The starting design is a 93-residue minibinder that lays two helices along a largely helical face of its target, the heterocyst frequency control protein PatD from Oscillatoriales. All the structures and binding outcomes described here come from computation, not experiment.

The target sequence, which may be a single domain of PatD: MLPKEHNQRYQKFTQLLNQLQELMAQENLELEKISAMRKEIQQFFEIKIMSLDNLELDLSIVFQIKSYLTEIHKELRLLYVDLIFLQASRNPQTTQKRLATIKDRLKTLIGYCGNILSQTKLTQD

The starting binder: HPEIAFIRRILRKLRKAYRIIKADHRYALTQIAILKEEIANEGSGKERRHLKTQLRVYQNEAADYGEGLVLFAAEIADQEAELREVIRRVAAQ

On the binder's first helix, I10, K13 and L14 gather around target I84, F85 and Q87, while A17, I20, I21 and D24 cover target R77, Y80 and V81. The second helix runs from H50, against target F63, to L71, F72 and E75, which surround target F85. Three salt bridges join binder D24, D64 and E75 to target R77, K74 and R98, respectively. Each design is built from and compared with the parent, meaning the best design so far.

The first design makes the substitution Y65→T and is a poorer predicted binder. In the parent, this second-helix tyrosine lies against target K74, R77 and L78. Threonine is probably too short to span those three side chains, although the model gives no reliable placement for the variant.

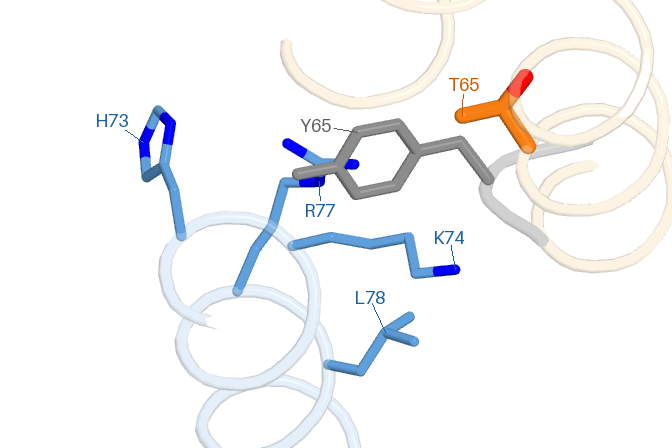
Y65→T beside target K74, R77 and L78, with the old side chain in gray, the new one in orange and target residues in blue. Dashes in these pictures mark polar contacts in a single prediction; some don't hold up in repeat predictions, and the text doesn't count them.

Q54→T, also on the second helix, is predicted to be strongly deleterious. The glutamine only grazes target F63 and K66, yet with threonine the binder's position becomes uncertain. Such light contacts do not explain so large an effect.

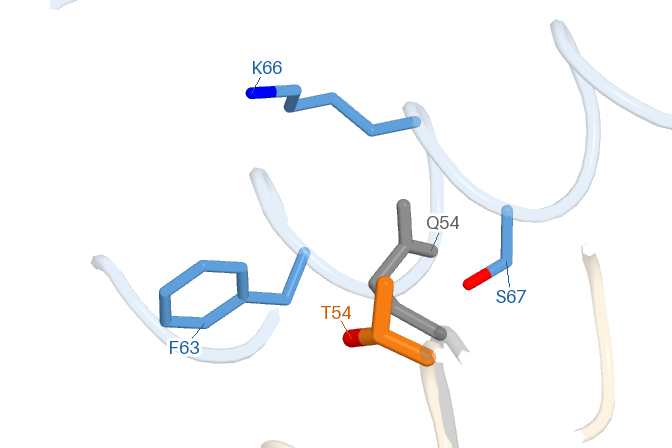
Q54→T overlaid on the parent's pose, near target F63, K66 and S67.

With I20→Q on the first helix, the design is much less likely to bind, by the model. Isoleucine rests against target R77, the arginine that also pairs with binder D24. No dependable complex emerges with glutamine, whose polar amide may be a poor cover for the hydrocarbon stretch of an arginine side chain.

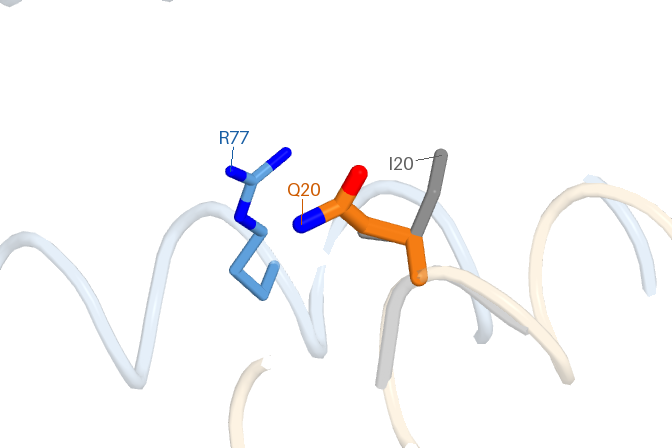
I20→Q overlaid on the parent's pose, next to target R77.

Combining Q54→I, L71→E and E75→R gives a far poorer predicted binder, with no settled placement. The parent's L71 and E75 both touch target F85, and E75 pairs with target R98. The substitutions would put a charge in place of leucine beside the aromatic ring and set arginine against arginine. Either could hurt, as could the change at position 54, and their effects cannot be separated.

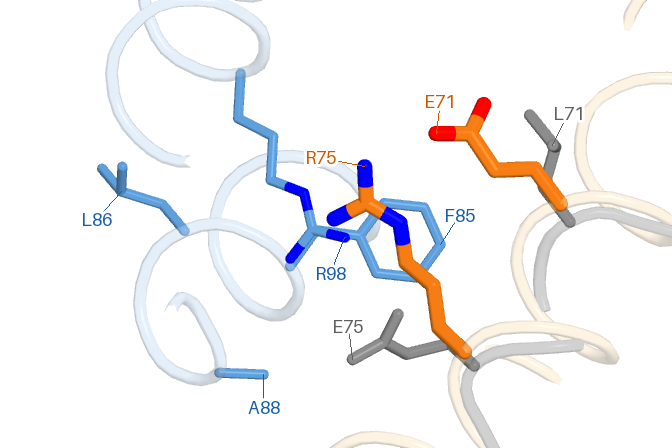
E75→R and L71→E in the parent's pose, with target F85, A88 and R98.

E75→Q alone is predicted to be highly deleterious. Glutamine keeps roughly the shape of glutamate but lacks its charge, and the model can no longer place the binder with confidence. This suggests that the salt bridge to target R98 matters beyond simply filling the space by target F85.

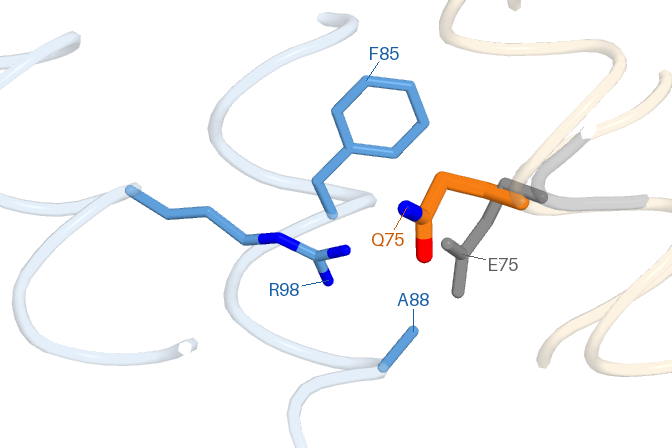
E75→Q superimposed on the parent, near target F85, A88 and R98.

Back on the first helix, K13→H makes a much poorer predicted binder. Lysine lays its long chain against target I84 and hydrogen-bonds to target Q87. The shorter, stiffer histidine may be unable to do both jobs, though its own contacts are too uncertain to read.

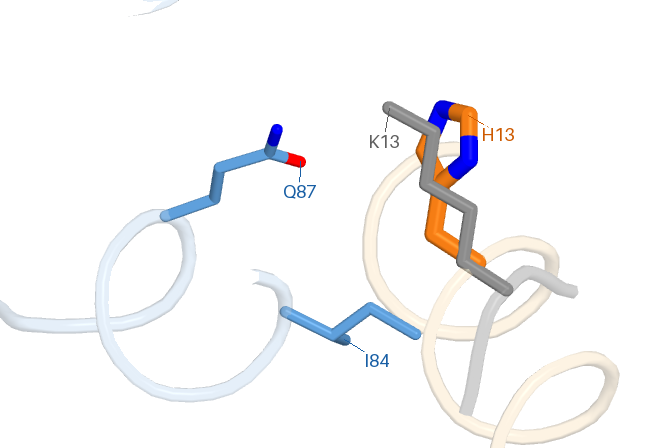
K13→H in the parent's pose, beside target I84 and Q87.

The model rates K16→A as far less likely to bind. This first-helix lysine makes only glancing contact with target Y80, and alanine usually suits a helix, yet the variant has no well-defined bound position. The contacts leave this result unexplained.

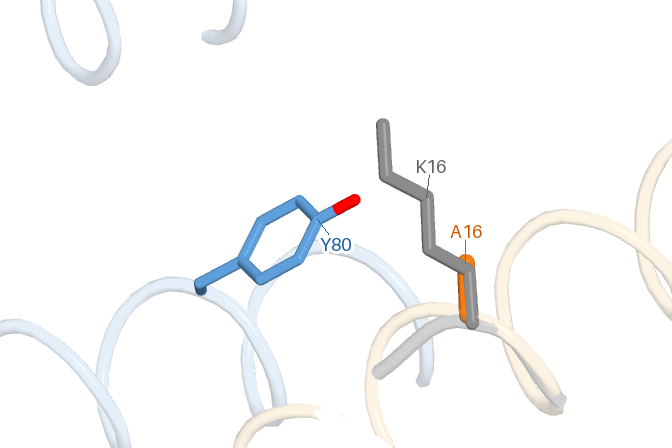
K16→A superimposed on the parent, next to target Y80.

Together, D24→N, V57→E and E75→K are predicted to be strongly deleterious. They remove the binder's negative charges opposite target R77 and R98, and add one where valine sits against target T70 and E71. Lost attraction and new repulsion could explain why no reliable complex appears, but no single substitution can be blamed.

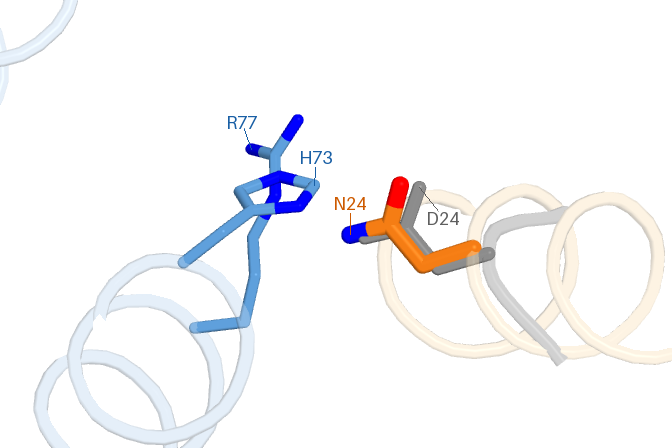
D24→N overlaid on the parent's pose, with target H73 and R77.

Q54→R yields a far poorer predicted binder, again without a trustworthy placement. Arginine would bring a positive charge near target K66, but repulsion cannot account for the similar result with neutral threonine. Glutamine may suit this spot in a way its faint contacts do not reveal.

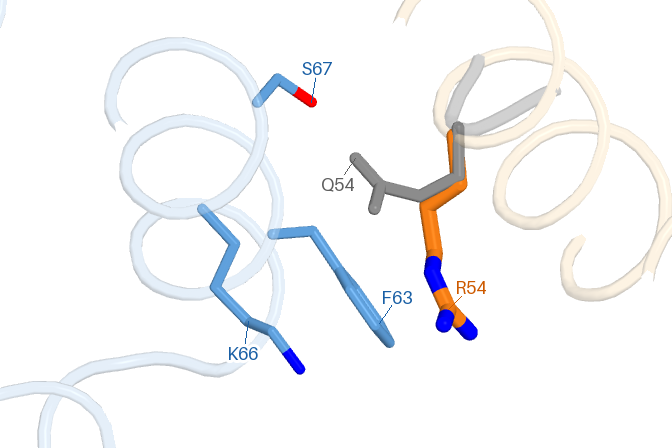
Q54→R in the parent's pose, near target F63, K66 and S67.

A design carrying Q54→L, E75→W and Q79→M is much less likely to bind, by the model. Three polar side chains on the second helix become hydrophobic, including Q79, which only brushes target A88 and R90. The bound arrangement is unresolved. Losing the salt bridge to target R98 would fit the earlier results at position 75, though the other substitutions may contribute.

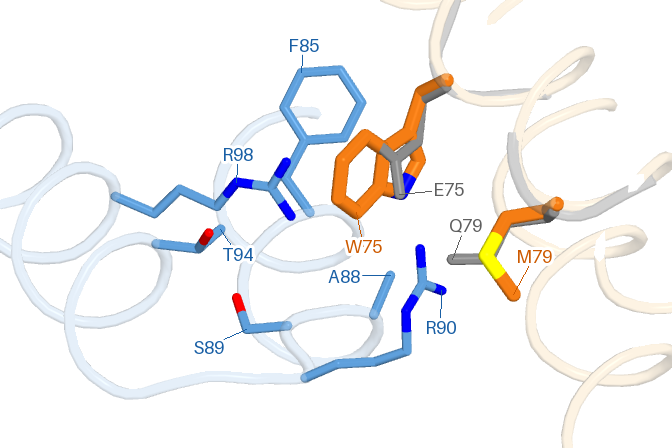
E75→W and Q79→M superimposed on the parent, with target F85, A88, R90 and R98.

The set I10→Y, I20→D and E61→L is predicted to be highly deleterious. In the parent, these positions touch target Q87, R77 and K74, respectively, while the variant cannot be placed with any certainty. Extra bulk at 10, lost hydrophobic surface at 20 and a lost acid near the target's lysine are all possible causes.

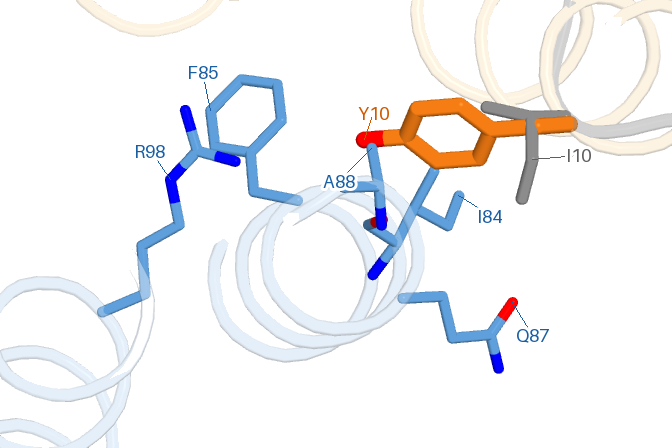
I10→Y in the parent's pose, among target I84, F85, Q87 and A88.

G68→A, on the second helix, gives a much better predicted binder and becomes the new parent. Glycine has no consistent contact with the target, whereas alanine just reaches target L78. Elsewhere, binder Q79 gains a hydrogen bond to the backbone of target A88, and binder Y65 loses contact with target R77. The added contacts are modest for so large a gain. Alanine favors a helix far more than flexible glycine does, so it may also steady the segment that carries Y65, L71 and F72.

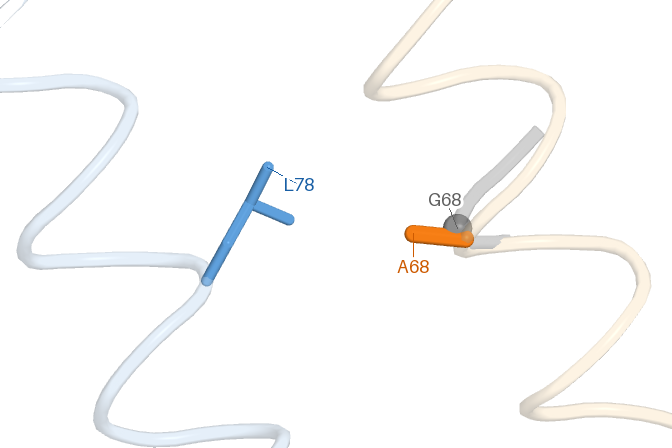
G68→A next to target L78.

On this parent, Y65→K makes the design far less likely to bind, by the model. The tyrosine rests on target K74 and L78, and with lysine there is no clear bound arrangement. A positive charge may be unwelcome near target K74 and R77, but since threonine also fares worse, loss of the broad aromatic ring is the simpler shared explanation.

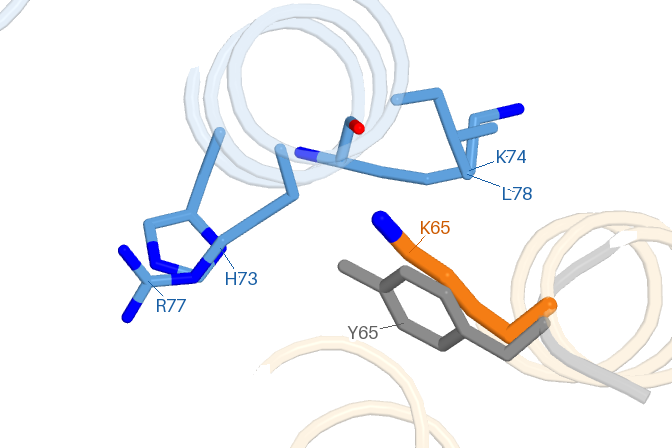
Y65→K overlaid on the parent's pose, with target K74, R77 and L78.

F72→I is predicted to be beneficial and is carried forward with A68. Isoleucine touches the same target residues as phenylalanine, V81 and F85, so the smaller hydrophobic side chain may simply fit them more comfortably. The shifts elsewhere do not explain the gain. Binder D24 adds packing against target R77, but binder E61 comes near the like-charged target E71, and binder Y65, D78 and Q79 lose their respective links to target L78, R90 and A88.

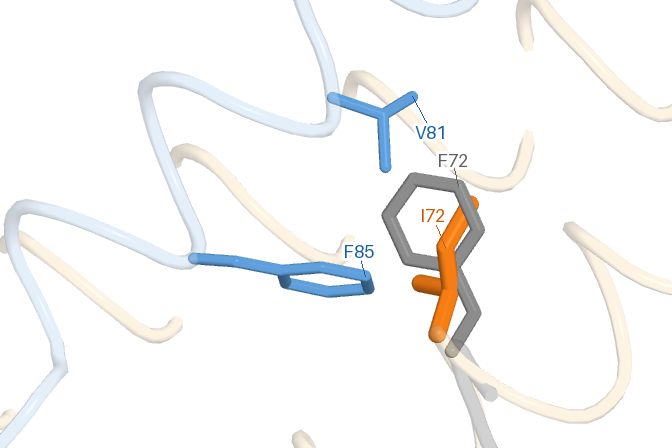
F72→I beside target V81 and F85.

I20→V is predicted to be about neutral, so the parent keeps its isoleucine. Valine, one carbon smaller, still lies against target R77. Binder Y65 regains target L78, while binder A17 and D24 lose their packing against target Y80 and R77. Set beside the glutamine result, this suggests that hydrophobic character matters more at position 20 than exact size.

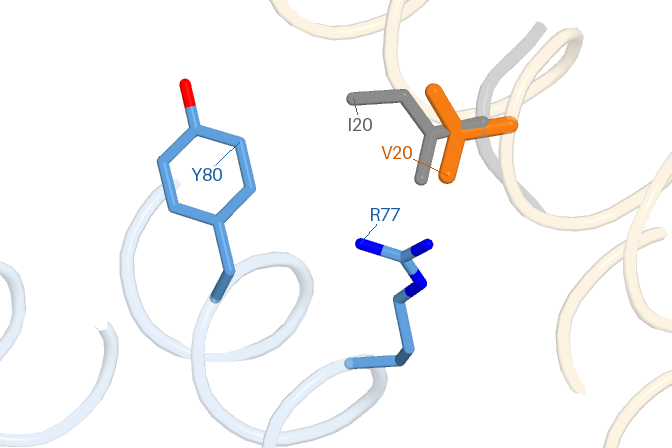
I20→V with target R77 and Y80.

Three second-helix substitutions, E47→I, Y58→R and E82→L, make a better predicted binder, and all three enter the parent. Where glutamate 47 only skims target F63, isoleucine settles against target L59. Positions 58 and 82 keep their contacts with target T70 and R90. Binder Q54 now packs against target F63 and K66, and binder Y65 regains target R77. Binder D24 loses its packing on that arginine but keeps the salt bridge, and binder E61 is no longer close to target E71. Hydrophobic contact at both ends of the interface may help, though the credit belongs to the group.

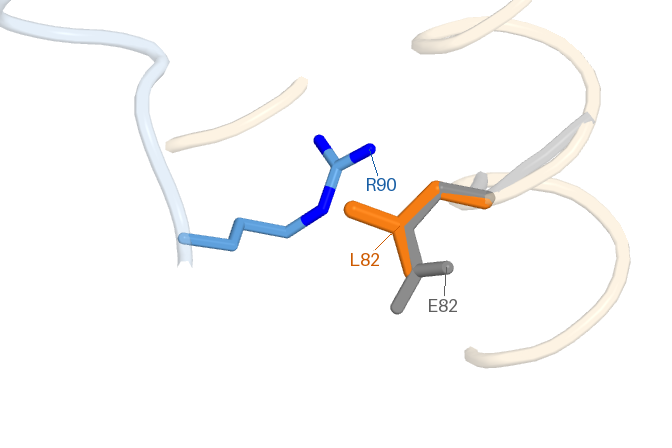
E82→L next to target R90.

With K13→I, E61→H and A68→Q, the design is less likely to bind, by the model, and the parent stands. Isoleucine 13 keeps contact with target I84 but cannot make the hydrogen bond to target Q87. Histidine 61 touches target T70, E71 and K74 and hydrogen-bonds to that glutamate, while glutamine 68 reaches target L78 and V81. Further along, binder H50 loses its packing on target S60, and binder Q54 on target F63 and K66. The losses may outweigh the new contacts, but which substitution is responsible is unknown.

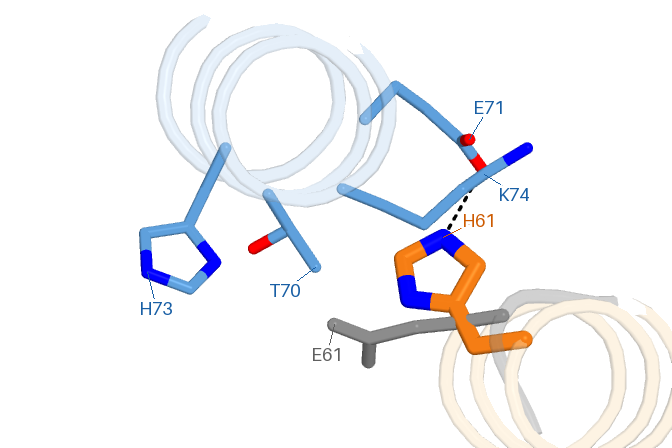
E61→H among target T70, E71, H73 and K74.

The best design overall carries E47→I, Y58→R, G68→A, F72→I and E82→L. It is a far better predicted binder than the start, and its interface is modelled with confidence.

Its sequence: HPEIAFIRRILRKLRKAYRIIKADHRYALTQIAILKEEIANEGSGKIRRHLKTQLRVRQNEAADYGEALVLIAAEIADQEALLREVIRRVAAQ

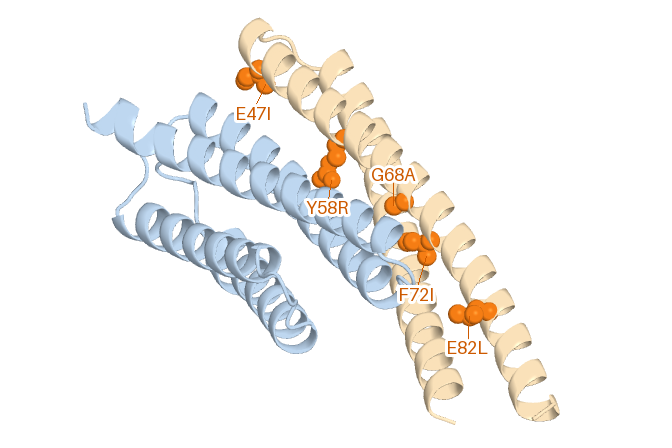
The final complex, with the target in pale blue, the binder in pale orange and side chains that differ from the start as orange spheres.

Against this face of PatD, the predictions favor a hydrophobic core flanked by matched charges. Binder L14, I21, L71 and I72 cover target V81, I84 and F85, with isoleucine preferred over phenylalanine at 72. Around target K74, R77 and L78, the model favors isoleucine or valine at binder position 20, tyrosine at 65 and alanine over glycine at 68. Acids at binder positions 24, 64 and 75 meet target R77, K74 and R98, with the clearest evidence for glutamate at 75. Lysines at 13 and 16 and glutamine at 54 are also worth keeping, and I47, R58 and L82 are favored as a set.

The predictions argue against removing or reversing the charge at binder position 75, making 20 polar, or trading the ring at 65 for threonine or lysine. They also caution against treating a lightly touching residue as free to change, since single substitutions at 16 and 54 carry large predicted costs.